# Antibody Fv designs against a Deinococcus PadR family transcriptional regulator

Target, the PadR family regulator: MNPLKSGTLDLALLAALQDQPRYGLDILRHVNERSGGLFDLREGSLYPALHRLVKAGWIESDWQPSDRGGAPRKVYQLTDDGREALHAKRQEWQTLRGALDALLIRALLRRTPTRRSA

Starting Fv, with heavy and light chains each numbered sequentially: VH: EVQLVQSGAEVKKPGSSVKVSCKASGGTFSDVSISWVRQAPGQGLEWMGAIQYIYGTTNYAQKFQGRVTITADESTSTAYMELSSLRSEDTAVYYCARGTRFGPMLRYWGQGTLVTVSS VL: NFMLTQPHSVSESPGKTVTISCTRSSGNIGYANVQWYQQRPGSAPTTVIYEDVIRFSGVPDRFSGSIDSSSNSASLTISGLKTEDEADYYCQSADVPLWQIVFGGGTKLTVL

Structures and outcomes here are computed rather than measured, so every statement about binding is a prediction from a modeled interface.

## 1. Light P97M

Light P97, in CDR-L3, only grazes target P65. With methionine there, predicted affinity is essentially unchanged, and the starting design remains the baseline. The longer side chain rests against target P65, but that contact appears to add little.

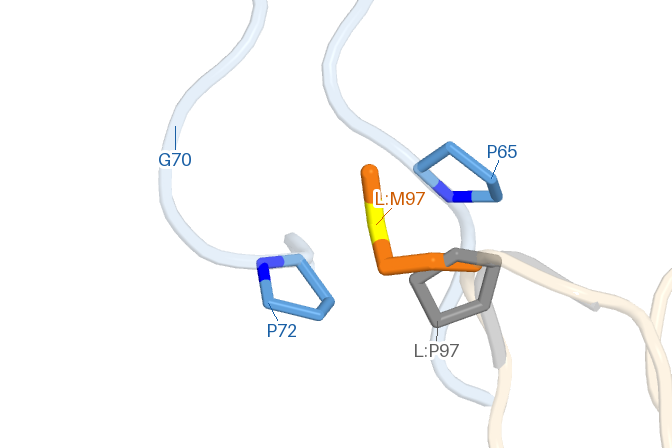
Light P97M near target P65 and P72, with the old side chain gray, the new one orange and target residues blue. In every panel, a dashed line is a polar contact in that particular model; the description keeps to bonds found in a majority of the models.

## 2. Heavy G103M

Heavy G103, in CDR-H3, brushes target D62 and Q64. Predicted affinity falls with methionine, and the mutation is dropped. No reliable pose emerges, though one possibility is that the loop has no room for a side chain here.

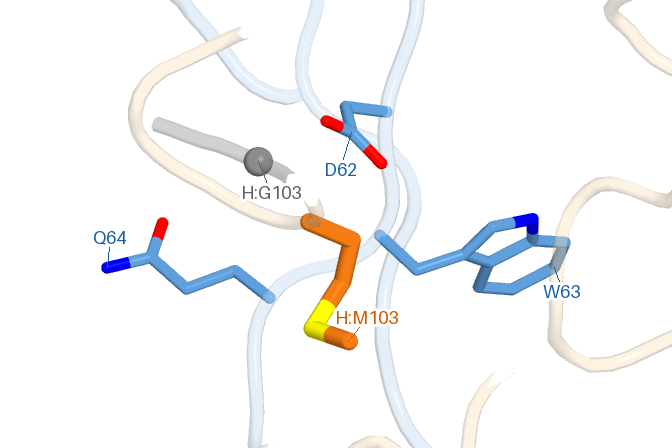
Heavy G103M beside target D62, W63 and Q64.

## 3. Light N33K and Y50V

Light N33, in CDR-L1, hydrogen-bonds to target D62, W63 and the S61 backbone, while the framework residue light Y50 skims target V54. Predicted affinity falls sharply, and the baseline stands. The binder cannot be placed with confidence. Lysine may be a poor substitute for a short amide that both donates and accepts hydrogen bonds, but neither mutation is tested alone.

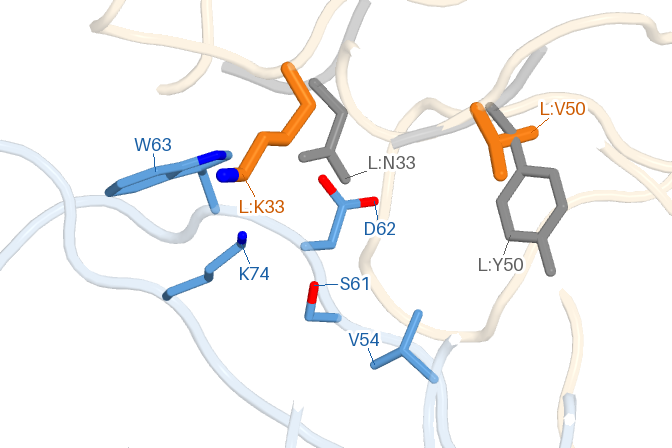
Light N33K and Y50V laid onto the baseline pose, near target V54, S61, D62 and W63.

## 4. Heavy F102Y; light N33Y, V96Y and P97Y

Heavy F102, in CDR-H3, lies against target P21, Q64, V75 and Q77. Light N33 bonds to the target's S61–W63 strand, light V96 contacts target W63, Q64, P65 and P72, and light P97 grazes target P65. The tyrosines bring a large fall in predicted affinity and are discarded. There is no dependable pose, and their combined bulk may crowd the interface.

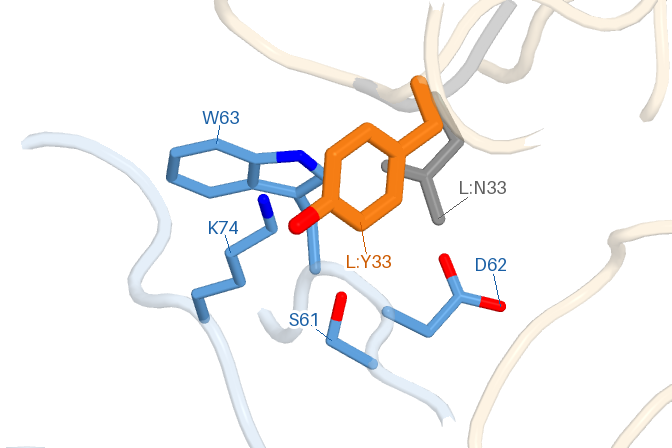
Light N33Y laid onto the baseline pose, near target S61, D62 and W63.

## 5. Heavy G103A

Alanine replaces heavy G103, the glycine brushing target D62 and Q64. Predicted affinity falls steeply, with no trustworthy pose, so glycine stays. Since even a methyl group fares worse than methionine, size alone is no explanation. The loop may need a backbone conformation that glycine adopts most easily.

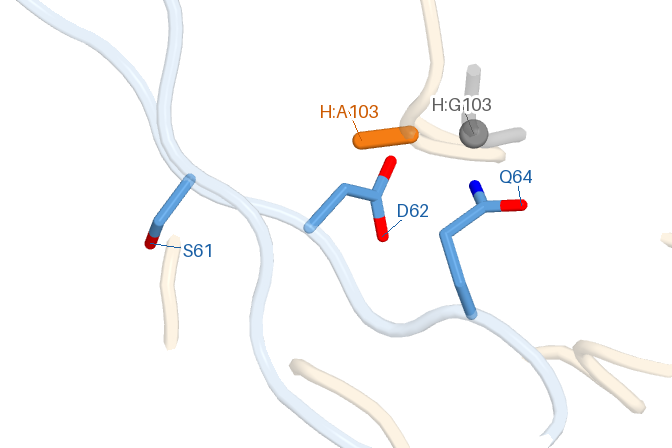
Heavy G103A laid onto the baseline pose, near target S61, D62 and Q64.

## 6. Heavy R98K

Heavy R98, at the base of CDR-H3, makes marginal contact with target D80. Predicted affinity holds about level, and the baseline keeps arginine. Lysine makes no persistent target contact, suggesting there is little to lose here in this background.

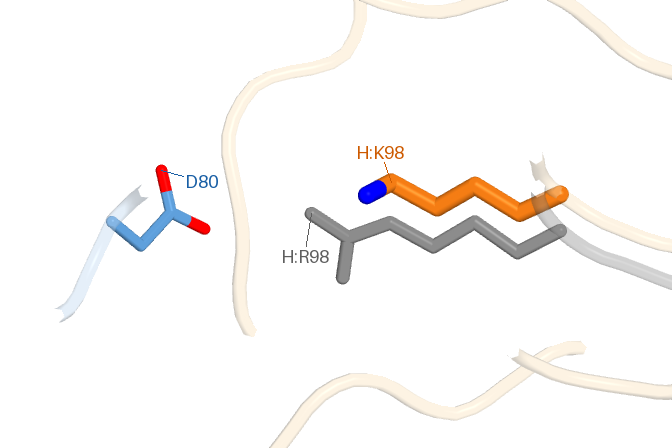
Heavy R98K near target D80.

## 7. Heavy G27D and F102I; light A32G and N33Q

Heavy G27 skims target D80, and light A32 skims target W63. Heavy F102 fills the patch around target V75, and light N33 bonds to target S61, D62 and W63. Predicted affinity falls far below the baseline, and nothing is kept. With the pose uncertain, possible causes include repulsion from target D80, lost aromatic packing and an amide that reaches too far.

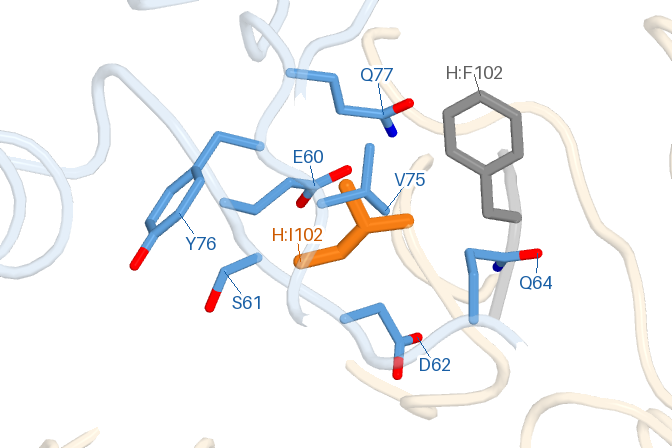
Heavy F102I laid onto the baseline pose, near target Q64, V75 and Q77.

## 8. Heavy T28E and R107G

Heavy T28, in CDR-H1, hydrogen-bonds to target D80, and heavy R107, in CDR-H3, forms a salt bridge with target E60. The pair is dropped after a large fall in predicted affinity. No pose is reliable, but both mutations make the binder more negative opposite acidic residues, a plausible penalty.

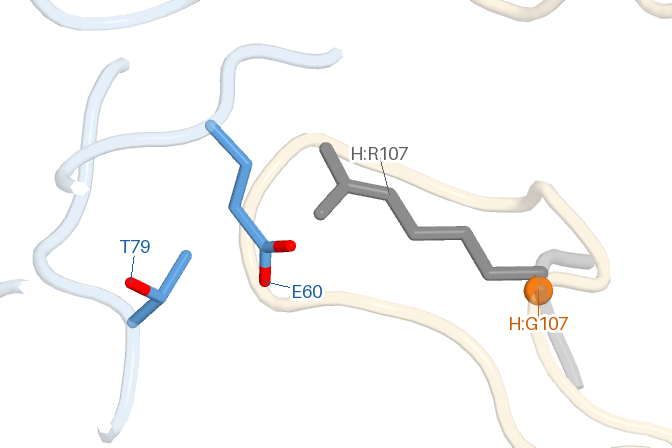
Heavy R107G laid onto the baseline pose, near target E60 and T79.

## 9. Heavy V32Y and P104L; light I54F and W99K

Heavy P104 grazes target D62, and light I54, in CDR-L2, rests on target V54. Heavy V32 and light W99 have no lasting target contact. Predicted affinity rises sharply, and all four mutations enter the baseline.

Light F54 spreads across H51, V54 and K55 of a target helix, and heavy L104 packs against target D62. Heavy Y32 and light K99 remain without steady partners. Light Y50 gains a hydrogen bond to the target V54 backbone, while those from heavy F102 to target Q64 and light N33 to target D62 disappear. Broader helix coverage may contribute, though this design cannot apportion the gain.

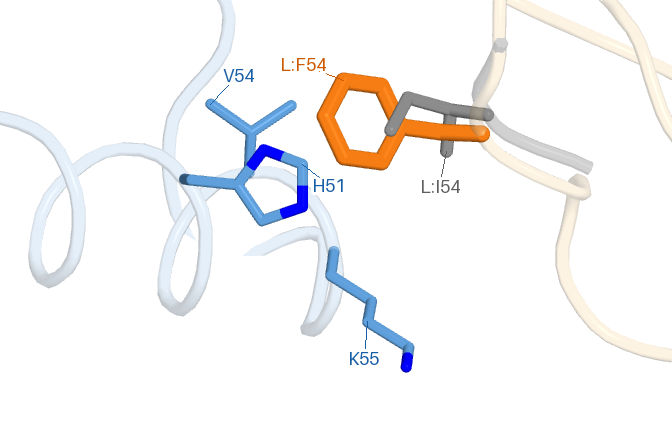
Light I54F beside target H51, V54 and K55.

## 10. Heavy T100H, L104R, M105T and R107N

In CDR-H3, heavy T100 contacts target E60 and hydrogen-bonds to target D62. Heavy L104 leans on target D62, heavy M105 brushes target S61 and D62, and heavy R107 pairs with target E60. Predicted affinity falls heavily, leaving the baseline in place. The pose is unresolved, but losing the salt bridge and crowding the loop could both matter.

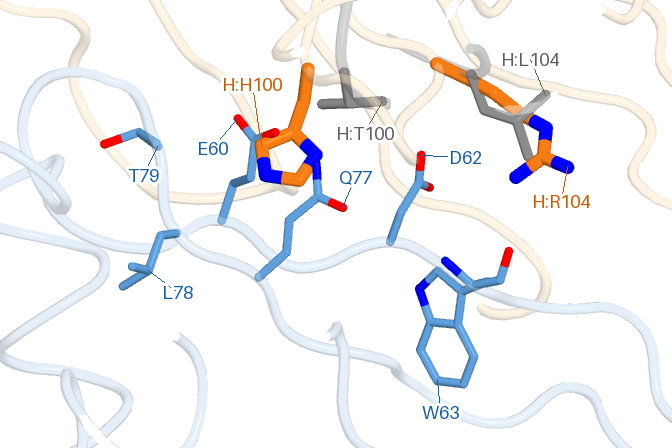
Heavy L104R and T100H laid onto the baseline pose, near target E60, D62 and Q77.

## 11. Heavy Y53I; light P97M

Heavy Y53, in CDR-H2, has no stable target contact, and light P97 still grazes target P65. Predicted affinity rises, and both mutations carry forward. Light M97 settles against target P65, heavy I53 finds no steady partner, and heavy Y32 now packs against target D80 and bonds to its backbone. Light P97M is neutral in design 1, so an indirect effect of heavy Y53I is plausible, but the baselines differ.

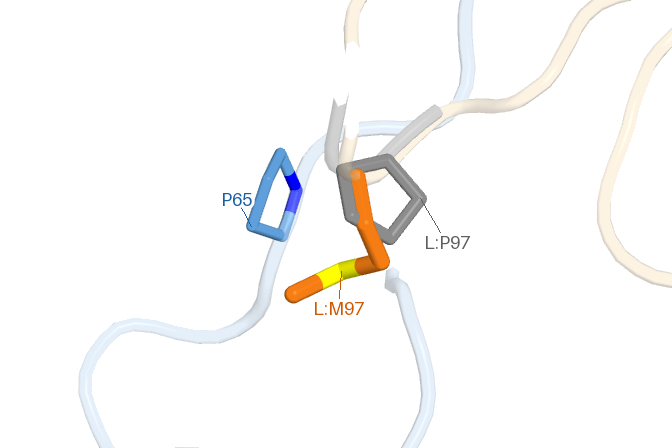
Light P97M beside target P65.

## 12. Heavy R98L; light E51K, F54T and M97R

In this baseline, heavy R98 forms a salt bridge with target D80. Light E51, in CDR-L2, touches target E60 and hydrogen-bonds to target S61, light F54 covers the helix, and light M97 meets target P65. Predicted affinity falls steeply, and the set is discarded. No convincing pose forms, perhaps because polar and packing contacts are disrupted together.

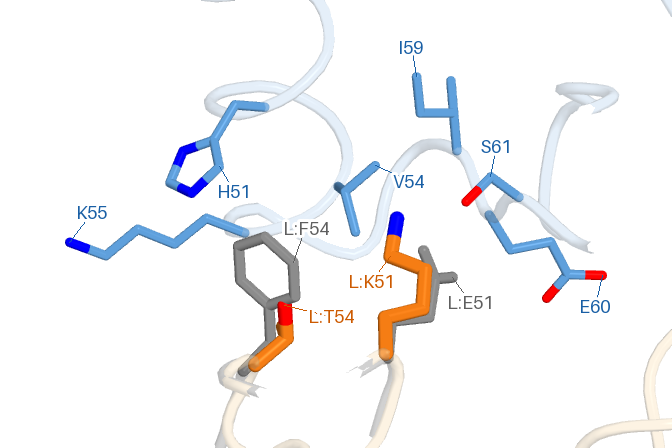
Light E51K and F54T laid onto the baseline pose, near target H51, V54, K55, E60 and S61.

## 13. Heavy Y32K

Heavy Y32, in CDR-H1, packs against target D80 and hydrogen-bonds to it. With lysine, predicted affinity rises, giving a new baseline. Heavy K32 forms a salt bridge with target D80, and the heavy T28 backbone gains a bond to the same residue, while light V96 loses contact with target P72. A complementary charge probably suits this aspartate better than a neutral ring does.

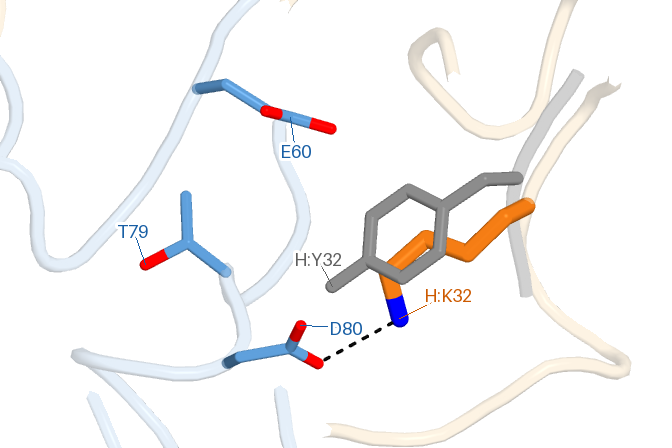
Heavy Y32K near target E60, T79 and D80.

## 14. Light F54G

Light F54 lies across target H51, V54 and K55. Without its side chain, predicted affinity falls sharply, so phenylalanine stays. Glycine scarcely reaches the helix, and the pose shifts. Despite some new contacts, the salt bridges from heavy D31 to target R83 and heavy K32 to target D80 break. The ring therefore seems to help orient the whole Fv.

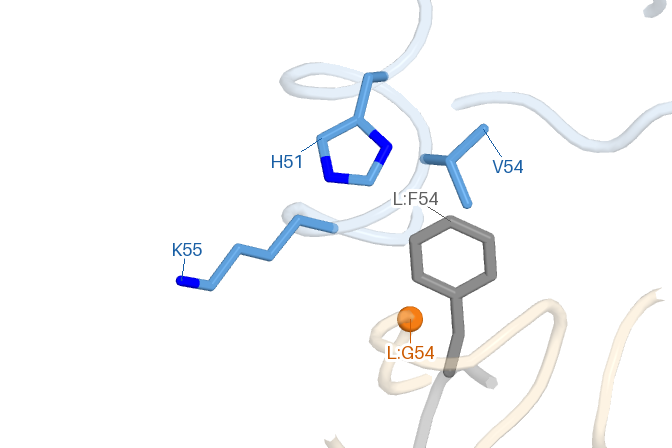
Light F54G beside target H51, V54 and K55.

## 15. Heavy D31G, R98Q, T100I and F102I

Heavy D31 and R98 form salt bridges with target R83 and D80, respectively. Heavy T100 contacts target E60, and heavy F102 contacts target P21, D62, Q64 and V75. Predicted affinity falls, and the baseline is retained.

The binder adopts a different pose. The heavy G31 backbone bonds to target A56 and W58, and heavy I100 sits against target D81, E84 and A85. Heavy I102 only skims target E92, and heavy Q98 has no steady partner. These contacts apparently do not repay those lost.

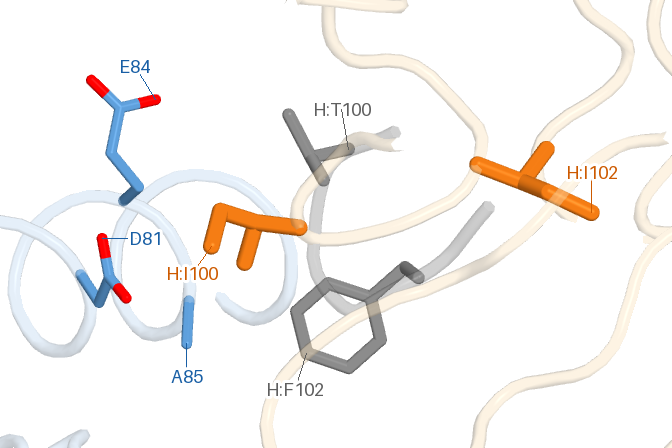
Heavy T100I and F102I with target D81, E84 and A85, the old binder laid onto the new pose.

## 16. Heavy M105S

Heavy M105, in CDR-H3, presses against target D62. Serine brings a rise in predicted affinity and is kept. It hardly contacts target D62 itself, but the heavy F102 backbone now bonds to that residue. Light N33 gains a hydrogen bond to target S61 and packing with target W63, while heavy R101 loses its bond to target Q77. The smaller side chain may let neighboring residues settle onto the strand.

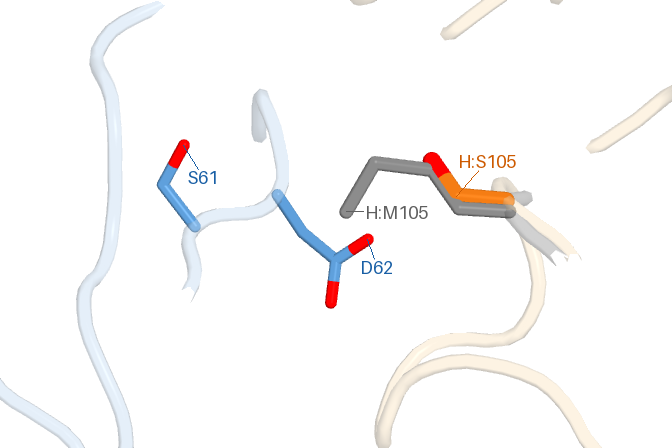
Heavy M105S beside target S61 and D62.

## The resulting design

Design 16 is the best overall, with predicted affinity far above the start and a confidently modeled interface. It carries heavy V32K, Y53I, P104L and M105S, with light I54F, P97M and W99K.

Final Fv: VH: EVQLVQSGAEVKKPGSSVKVSCKASGGTFSDKSISWVRQAPGQGLEWMGAIQIIYGTTNYAQKFQGRVTITADESTSTAYMELSSLRSEDTAVYYCARGTRFGLSLRYWGQGTLVTVSS VL: NFMLTQPHSVSESPGKTVTISCTRSSGNIGYANVQWYQQRPGSAPTTVIYEDVFRFSGVPDRFSGSIDSSSNSASLTISGLKTEDEADYYCQSADVMLKQIVFGGGTKLTVL

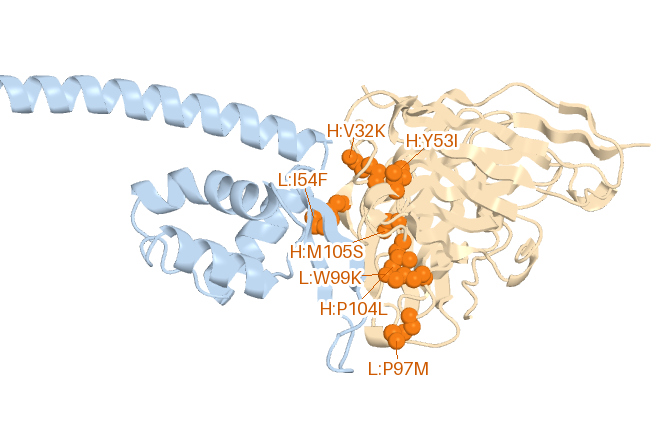
The final complex, with the target pale blue, the binder pale orange and side chains that differ from the start as orange spheres.

## What this target wants

The predictions favor an aromatic ring at light 54, covering target H51, V54 and K55. They also favor matched charges: heavy K32 and R98 at target D80, heavy R107 at target E60, and heavy D31 at target R83. Among these charges, only heavy K32 shows a benefit as a single mutation.

Along the target's E60–Q64 strand, the preferred model takes hydrogen bonds from light N33, E51 and K99 and heavy T100. Hydrophobic packing surrounds them, with heavy F102 by target P21 and V75, and light Y31, V96 and M97 around target W63 and P65. Much of this support comes from contacts and grouped mutations, so individual requirements are less certain. Single mutations do favor small residues in CDR-H3: glycine at heavy 103 and serine at heavy 105.

The predictions argue against a side chain at heavy 103 or stripping light 54 of its own. More tentatively, they disfavor larger residues at light 33, replacing heavy F102, and making the binder more negative opposite target E60 and D80.